Q: The target is DNA polymerase III subunit psi from Shewanella: MNSYLHAMGITEWQPKSAQITEGLWLLSDNSAEVSLEHPLVQEVLKLLDVDSRDCQIASSDTAAKIASANVLWDMRAQAQTGRLRSQPLPMLCQSAQGKRDLWQQIWQLQVQQQQ

The starting binder is a nanobody, numbered sequentially along its chain: EVQLVESGGGLVQAGGSLRLSCAASGSISDSLLLRWYRQAPGKQRELVASINDNGDTLYVDSVKGRFTISRDNAENTLYLQMNSLKPEDTAVYYCWDFSYTNDNFSYWGQGTQVTVSS

Folding the sequences together gives this model.
Amino acid sequence: MNSYLHAMGITEWQPKSAQITEGLWLLSDNSAEVSLEHPLVQEVLKLLDVDSRDCQIASSDTAAKIASANVLWDMRAQAQTGRLRSQPLPMLCQSAQGKRDLWQQIWQLQVQQQQ
Amino acid sequence: EVQLVESGGGLVQAGGSLRLSCAASGSISDSLLLRWYRQAPGKQRELVASINDNGDTLYVDSVKGRFTISRDNAENTLYLQMNSLKPEDTAVYYCWDFSYTNDNFSYWGQGTQVTVSS
């Protein structure tokens, strides 16, 4: 009786990590590389009409727990979530094309809000 | 470094028109976005209109159909044609330039006053 329940793959004793479903998050592979006071971050937040006091930065295990809907800007090397995606902030700051790509995403968000 | 200078503001009666200009000291051909903002007394600065490098435009609802943003890359100038002006359009108008050049991401003009009397 007991072994059949385990064989059915009912492993309800395994807790799932809590998923963070509130707030606005900026994701990075290394949180030391991102600051809400960074000039480029400040400009992007102004363009989105987002108050930096509503934002938080996450990396590593915390970033993995954040719901996709709460990711404002994914700056990890393999960014795949969020409303905005870019390469890591230090590389982005040195990349004219990276900034252009980020800007195109912002424009598209603004167009969608008008429709 | 790009410097932006607004001009064309002034006093106008309701229903009138003004054309604002924003002359850039450098090329605006690399600008991804040019915008007009305004700030009325006692209020926060608000977006009015945007134009991108493809010439696509966006307007806030309160000015749609009355204001037209345009850019002239050859003259390095941004324009705002304002028609059917209302007293609530009274504000200091600022131009704004977003560029992807390395050291500075955006530039603000000093502003030009628009006053619409009833």
């Amino acid at each position: 009786m007991n072994s059949y329940l385990h064989a059915m793959g009912i492993t309800e004793w395994q807790p799932k990590s809590a998923q963070i479903t509130e707030g606005l998050w900026l994701l990075s592979d290394n949180s030391a590389e991102v600051s809400l006071e960074h000039p480029l971050v400040q400009e992007v937040l102004k363009l989105l009409d987002v108050d930096s006091r509503d934002c938080q930065i996450a990396s590593s295990d915390t970033a993995a727990k954040i719901a996709s809907a709460n990711v404002l800007w994914d700056m990890r090397a393999q960014a795949q979530t969020g409303r905005l995606r870019s390469q890591p902030l230090p590389m982005l700051c040195q990349s004219a094309q990276g900034k252009r790509d980020l800007w195109q995403q912002i424009w598209q968000l603004q167009v969608q809000q008008q429709q | 470094e790009v410097q932006l200078v607004e001009s064309g503001g002034g006093l106008v009666q309701a229903g009138g028109s003004l054309r604002l200009s924003c002359a850039a000291s450098g090329s605006i051909s690399d600008s991804l976005l040019l915008r007009w903002y305004r700030q009325a007394p006692g209020k926060q600065r608000e977006l009015v209109a945007s134009i991108n490098d493809n010439g696509d435009t966006l307007y806030v609802d309160s000015v749609k159909g009355r204001f037209t943003i345009s850019r002239d890359n050859a003259e390095n100038t941004l324009y705002l044609q304002m028609n059917s002006l209302k007293p609530e359009d009274t504000a200091v108008y600022y131009c704004w330039d977003f560029s992807y050049t390395n050291d500075n991401f955006s530039y603000w003009g000093q502003g030009t006053q628009v006053t619409v009397s009833s």

A: All structures and outcomes here are computed predictions rather than measurements, and real binding may differ.

Q: What does the binder replacement Tyr59→His do?

A: Tyr59, in CDR2, makes a backbone hydrogen bond to target Gln114. The prediction is essentially unchanged, so the starting design remains the incumbent. His59 only grazes Gln114, which suggests that the bond contributes little.

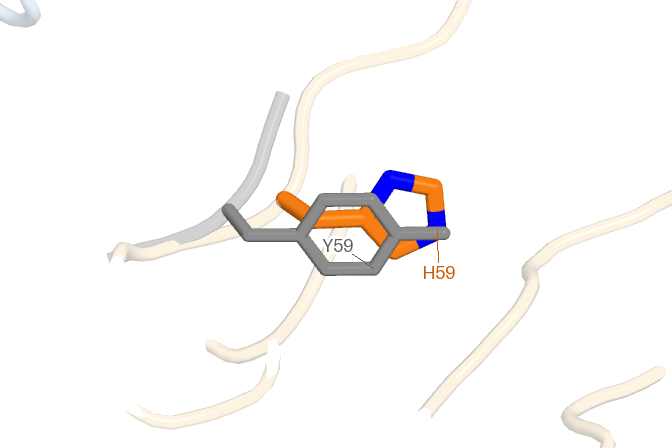
Tyr59→His, with the old side chain gray and the new one orange; target residues, otherwise blue, are too distant to appear. In every panel, a dashed line is a polar contact in that particular model; the text counts only contacts that most of the models share.

Q: What about Leu32→Tyr/Phe98→Leu?

A: Leu32 in CDR1 lies against target Arg100 and Trp103, and Phe98 in CDR3 meets the same tryptophan. This mutant comes out far ahead in the prediction and becomes the incumbent. Tyr32 keeps both contacts and adds target Gln104 and Trp107, while Leu98 reaches target Glu43, Leu47 and Trp103. Binder Ser99 gains a backbone hydrogen bond to Trp103, and binder Tyr100 now touches target Arg100 and Trp103. The ring at 32 may cover more of the helix while the smaller leucine lets CDR3 settle, but the credit cannot be divided.

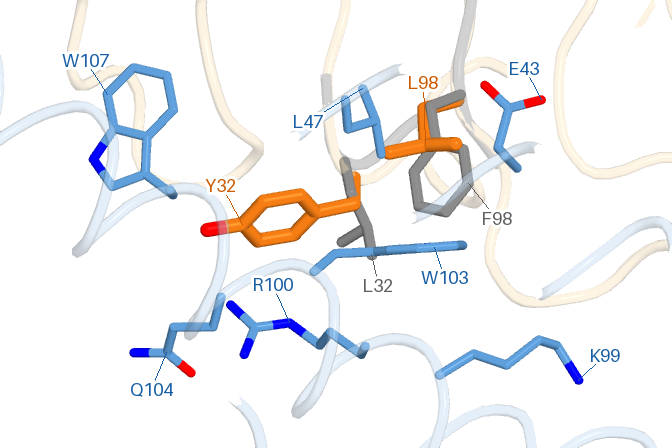
Leu32→Tyr/Phe98→Leu with target Glu43, Leu47, Arg100, Trp103, Gln104 and Trp107.

Q: How does Asp56→Gly fare?

A: Asp56 in CDR2 rests against target Trp107. The predicted effect is neutral, and the incumbent stays. Glycine hardly reaches Trp107, so the aspartate's contact seems dispensable.

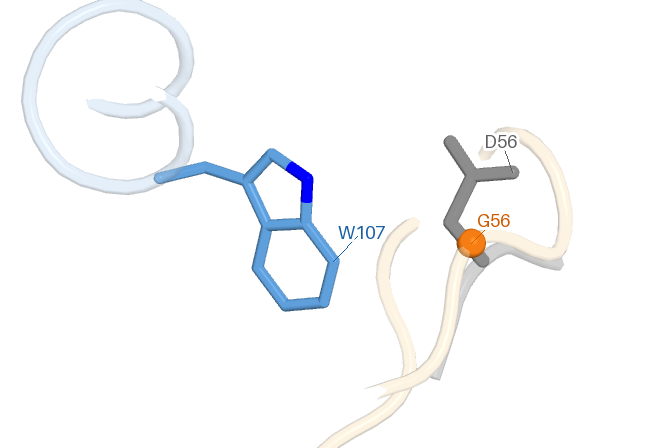
Asp56→Gly beside target Trp107.

Q: And Tyr32→Phe/Ser106→Leu?

A: Tyr32 covers target Arg100, Trp103, Gln104 and Trp107, and Ser106 in CDR3 hydrogen-bonds to target Glu43. The mutant comes out about level in the prediction and is not kept. Phe32 retains those neighbors, Leu106 touches Glu43 without the bond, and binder Phe105 loses a contact with target Lys99. Neither of the removed hydroxyls appears essential.

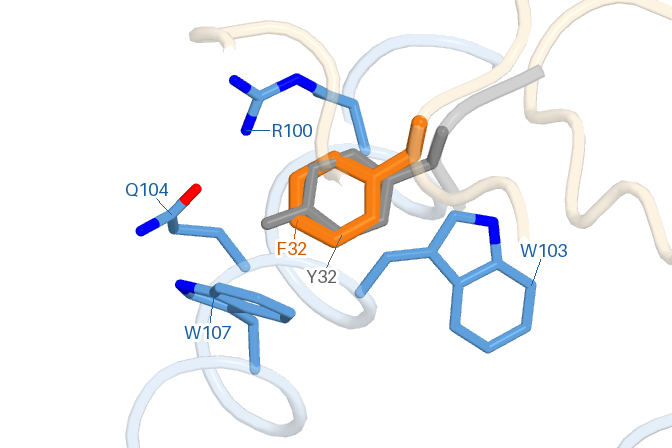
Tyr32→Phe with target Arg100, Trp103, Gln104 and Trp107.

Q: What happens with Tyr32→Phe/Leu98→Phe?

A: Tyr32 spans the target helix from Arg100 to Trp107, and Leu98 meets target Glu43, Leu47 and Trp103. The pair is predicted to weaken binding and is dropped. Phe98 keeps the leucine's partners, but Phe32 touches only Trp103. Binder Ser99 loses its hydrogen bond, and binder Phe105 leaves target Lys99. Since Phe32 is tolerated in the previous mutant, extra bulk at 98 is the likelier cause.

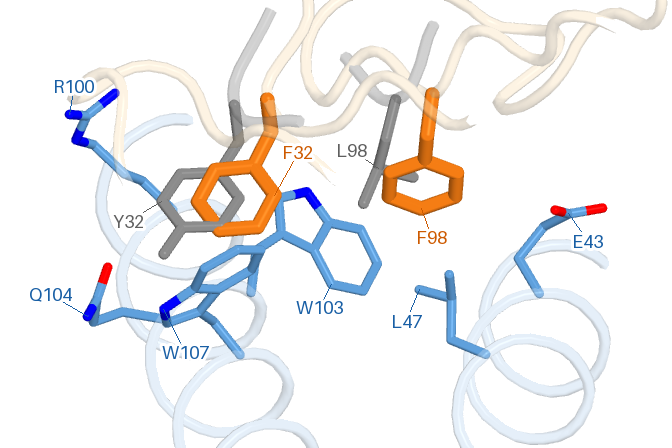
Tyr32→Phe/Leu98→Phe with target Glu43, Leu47, Arg100, Trp103, Gln104 and Trp107.

Q: What does Leu58→Arg/Ser106→Tyr do?

A: Leu58 in CDR2 contacts target Trp107, Gln110 and Val111, while Ser106 bonds to target Glu43. The predicted effect is negative, so the incumbent holds. Arg58 adds hydrogen bonds to the backbone of Trp107 and Gln110 and reaches target Gln114, and Tyr106 leans on Glu43 without bonding. Placing a charge on a greasy patch, or crowding Glu43, may cost more than the new bonds return.

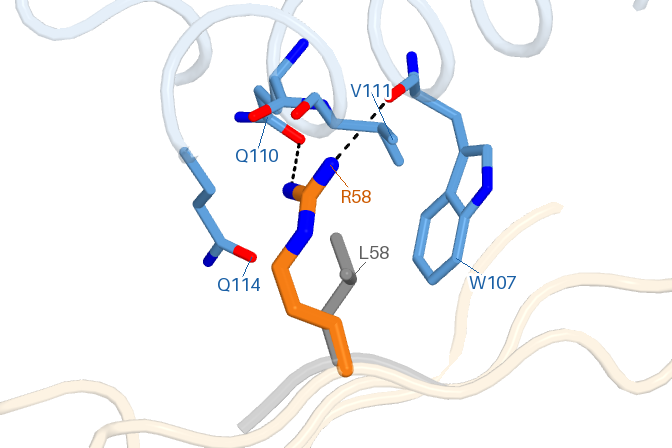
Leu58→Arg with target Trp107, Gln110, Val111 and Gln114.

Q: How about Asn52→Trp/Ser106→Asn?

A: Asn52 in CDR2 sits against target Trp107, and Ser106 has its bond to target Glu43. This mutant is computed to be strongly unfavorable and is discarded. It cannot be placed reliably on the target, so its contacts are unknown. A tryptophan at 52 may be too large beside Trp107, though Asn106 could contribute.

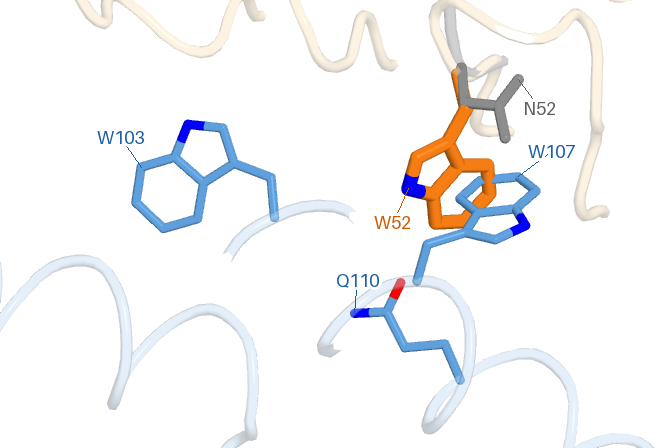
Asn52→Trp overlaid on the incumbent's pose, with target Trp103, Trp107 and Gln110.

Q: And Asp56→Ile/Phe105→Tyr?

A: Asp56 touches target Trp107, and Phe105 in CDR3 lies on target Pro39, Leu40, Glu43 and Lys99. The pair is predicted to strengthen binding, and both replacements are carried forward. Ile56 stays on Trp107 and Tyr105 adds target Trp103, while binder Leu58 lets go of target Gln110. Isoleucine may suit the indole ring better than a carboxylate does, and tyrosine reaches farther than phenylalanine; either could account for the gain.

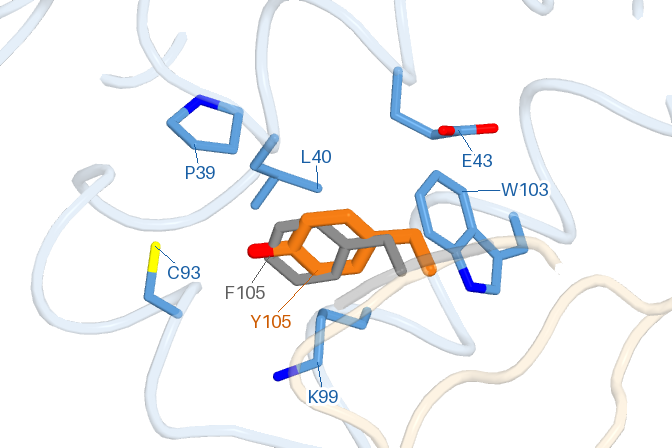
Phe105→Tyr with target Pro39, Leu40, Glu43, Cys93, Lys99 and Trp103.

Q: What comes of Leu98→Phe/Tyr100→Thr?

A: Leu98 now touches target Leu47 and Trp103, and Tyr100 in CDR3 covers target Ala96, Lys99, Arg100 and Trp103. The mutant falls far behind in the prediction and is not kept. No dependable binding arrangement emerges. Threonine probably cannot cover the surface that a ring does, and Phe98 may again crowd the loop.

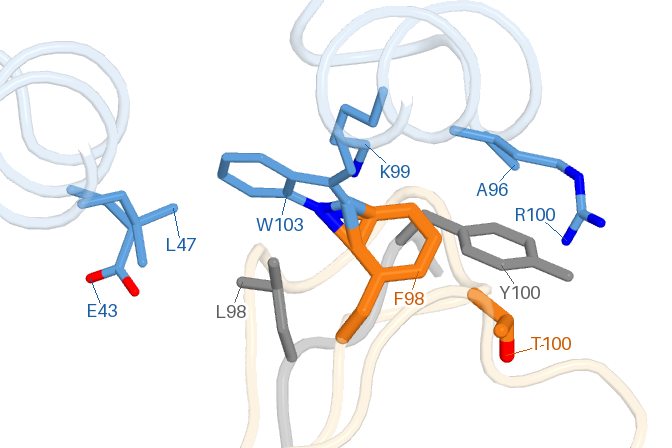
Leu98→Phe/Tyr100→Thr with target Glu43, Leu47, Ala96, Lys99, Arg100 and Trp103.

Q: What about Ser99→Phe/Tyr100→Trp?

A: Ser99 bonds through its backbone to target Trp103, and Tyr100 lies along the helix from target Ala96 to Trp103. The predicted effect is strongly negative, leaving the incumbent in place. Phe99 scarcely meets Trp103, Trp100 keeps only target Ala96 and Arg100, and binder Tyr105 also loses Trp103. Enlarging these neighbors together seems to pry CDR3 away from that tryptophan.

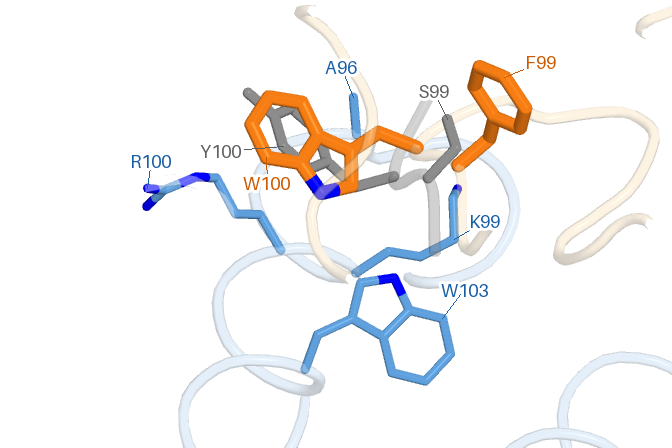
Ser99→Phe/Tyr100→Trp with target Ala96, Lys99, Arg100 and Trp103.

Q: How does Tyr59→Arg/Tyr105→Pro turn out?

A: Tyr59 now only brushes target Gln114, whereas Tyr105 contacts target Pro39, Leu40, Glu43, Lys99 and Trp103. Binding is predicted to weaken greatly, and the mutant is dropped. Its position on the target is uncertain. Proline is the likelier culprit, since it removes a well-seated ring and constrains the loop's backbone.

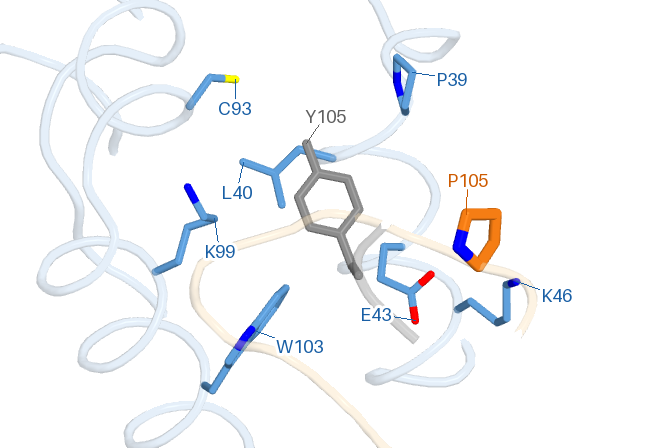
Tyr105→Pro overlaid on the incumbent's pose, with target residues including Pro39, Leu40, Glu43, Lys99 and Trp103.

Q: And Thr101→Ser?

A: Thr101 in CDR3 makes only glancing contact with target Ala96. The replacement is computed to be favorable, making this mutant the incumbent. Ser101 has no consistent partner on the target, so the contacts do not explain the gain.

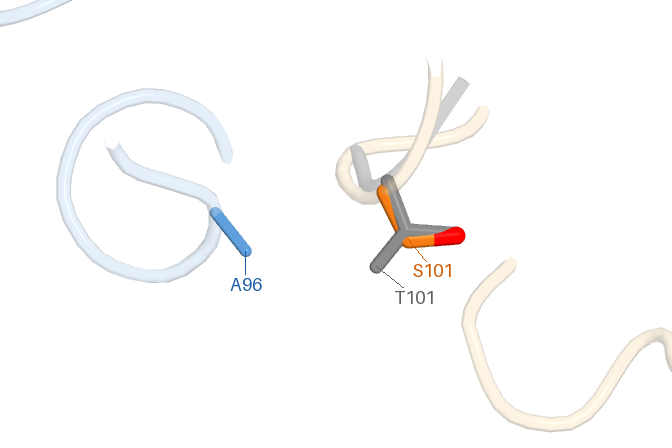
Thr101→Ser near target Ala96.

Q: What does Tyr100→His do?

A: In the incumbent, Tyr100 rests on target Ala96, Lys99 and Arg100. Histidine comes out far behind in the prediction, so tyrosine stays. His100 touches the same residues, so the contacts alone give no reason. Its smaller, more polar ring may cover the alanine and the hydrocarbon stems of lysine and arginine less well.

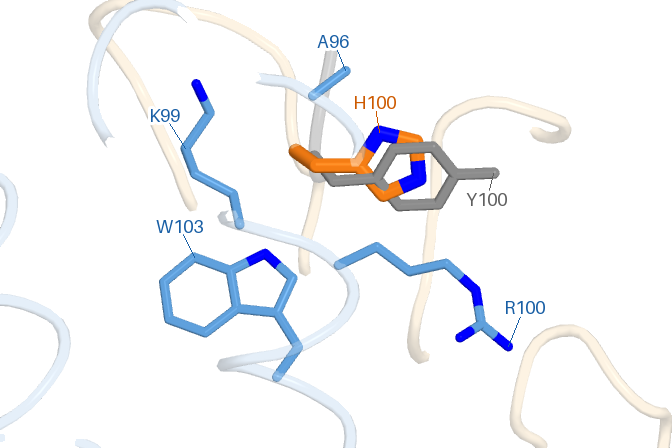
Tyr100→His with target Ala96, Lys99, Arg100 and Trp103.

Q: How about Leu98→Pro/Tyr105→Phe?

A: Leu98 sits against target Leu47 and Trp103, and Tyr105 bridges the target helices bearing Glu43 and Trp103. The pair is computed to be highly unfavorable and is set aside. No trustworthy placement results. Earlier incumbents dock with Phe105, so suspicion falls mainly on proline distorting CDR3.

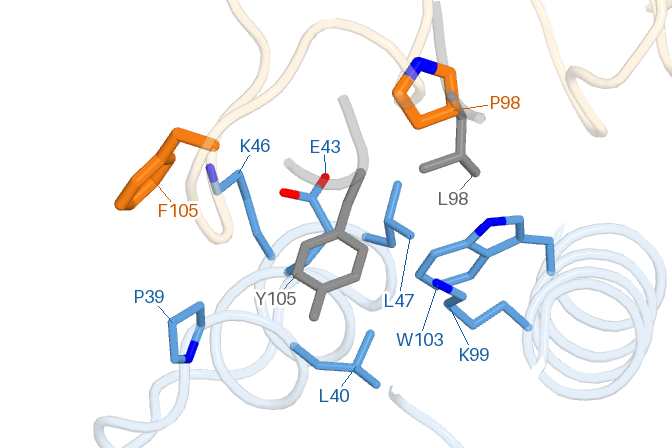
Leu98→Pro/Tyr105→Phe overlaid on the incumbent's pose, with target residues including Pro39, Glu43, Leu47 and Trp103.

Q: What happens with Asp53→Glu?

A: Asp53 in CDR2 forms a salt bridge with target Arg100. Predicted binding hardly changes, and aspartate is retained. Glu53 preserves the bridge, although binder Tyr32 loses touch with Arg100. Either length of acidic side chain appears to serve.

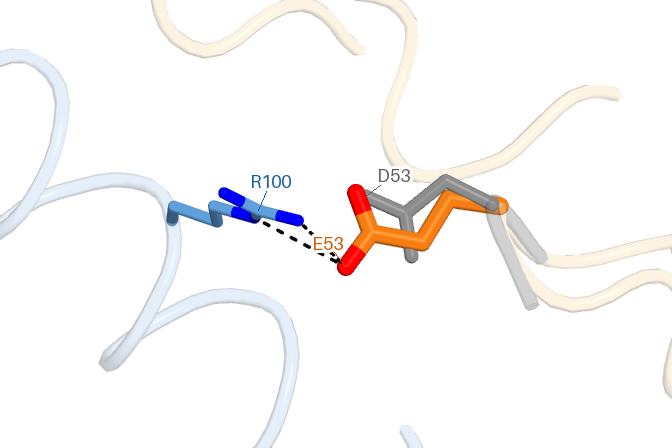
Asp53→Glu beside target Arg100.

Q: And Tyr32→Met?

A: Tyr32 lies across target Arg100, Trp103, Gln104 and Trp107. Methionine is predicted to weaken binding sharply and is not adopted. Met32 keeps all but Arg100. That contact also disappears with Asp53→Glu at no evident cost, so losing the flat, rigid ring is the more plausible reason.

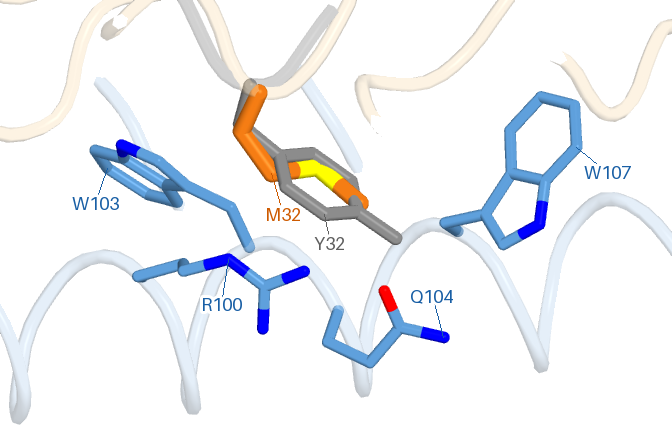
Tyr32→Met with target Arg100, Trp103, Gln104 and Trp107.

Q: How does Ser50→Leu/Tyr100→Lys fare?

A: Ser50 in CDR2 touches target Trp107, and Tyr100 covers target Ala96, Lys99 and Arg100. The predicted effect is large and negative, so the incumbent stands. The modelled complex is too uncertain to show contacts. Lysine removes the ring and may be repelled by the positive charges nearby, while leucine could crowd Trp107.

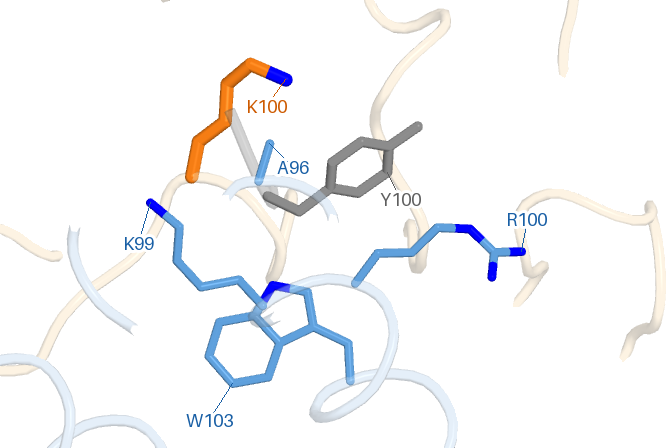
Tyr100→Lys overlaid on the incumbent's pose, with target Ala96, Lys99, Arg100 and Trp103.

Q: What about Tyr59→Ile/Tyr100→Phe?

A: Tyr59 skims target Gln114, and Tyr100 has target Ala96, Lys99 and Arg100 beneath it. The prediction is roughly a tie, and neither replacement is kept. Ile59 remains peripheral, and Phe100 holds the tyrosine's contacts. This suggests that the six-membered ring matters at 100 and its hydroxyl much less.

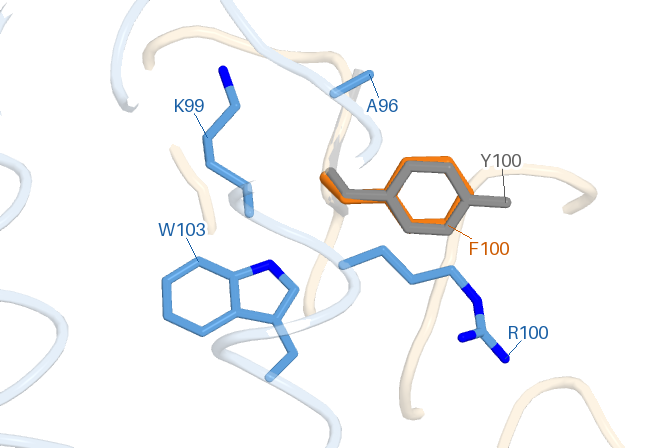
Tyr100→Phe with target Ala96, Lys99, Arg100 and Trp103.

Q: What does Arg35→Tyr do?

A: Arg35 in CDR1 hydrogen-bonds to target Gln110. The mutant comes out far behind in the prediction, and arginine stays. Tyr35 keeps that bond and adds target Leu47, and binder Leu33, Leu58 and Trp96 gain contacts with target Trp103, Gln110 and Glu43, respectively. However, binder Tyr105 loses Glu43 and Trp103. The ring may shift the interface, trading valuable contacts for less useful ones.

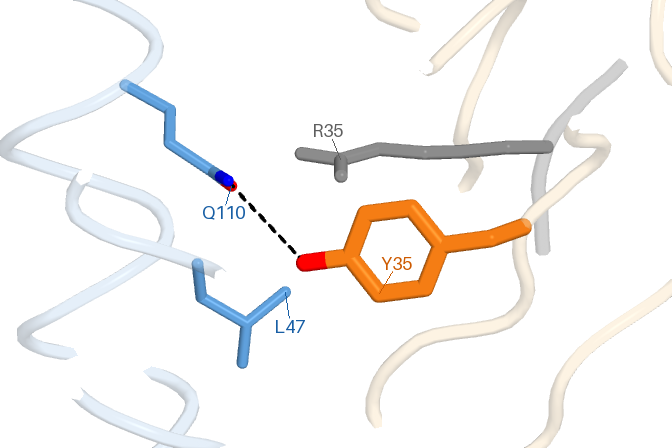
Arg35→Tyr with target Leu47 and Gln110.

Q: Which design is best overall?

A: The one carrying Leu32→Tyr/Asp56→Ile/Phe98→Leu/Thr101→Ser/Phe105→Tyr comes out far ahead of the start in the prediction, with a confidently modelled interface. Its sequence is: EVQLVESGGGLVQAGGSLRLSCAASGSISDSYLLRWYRQAPGKQRELVASINDNGITLYVDSVKGRFTISRDNAENTLYLQMNSLKPEDTAVYYCWDLSYSNDNYSYWGQGTQVTVSS

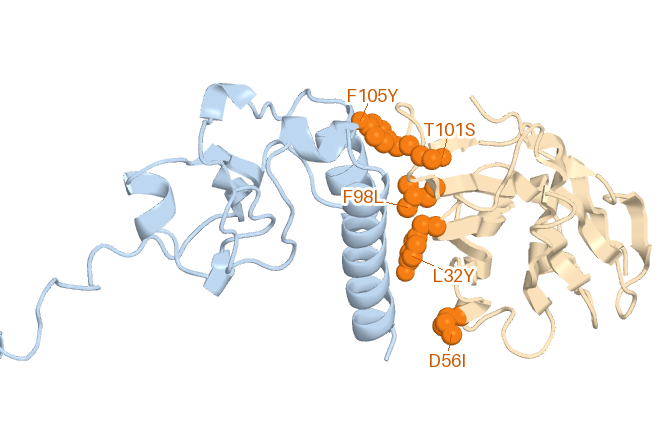
The final complex, with the target pale blue, the binder pale orange and the side chains that differ from the start as orange spheres.

Q: What does this target want from a binder?

A: The predictions favor covering the helical face around target Trp103 and Trp107, together with the neighboring helix from Pro39 to Leu47. On the binder, that means six-membered aromatic rings at 32 and 100, tyrosine at 105 spanning both helices, and leucine at 98. Binder Leu33, Ser50, Asn52 and Leu58 surround target Trp107. The favored polar pairings are an acid at binder 53 with target Arg100, binder Arg35 with target Gln110, and the backbone of binder Ser99 with target Trp103. Serine is preferred to threonine at 101, while 56 and 59 accept several side chains.

The predictions disfavor methionine at binder 32, tyrosine at 35 and histidine at 100. Paired replacements also argue, less certainly, against proline in CDR3, added bulk at 50, 52, 98 or 99, arginine at 58, and threonine, lysine or tryptophan at 100. Preserving the fit of the aromatic rings appears to matter more than adding contacts.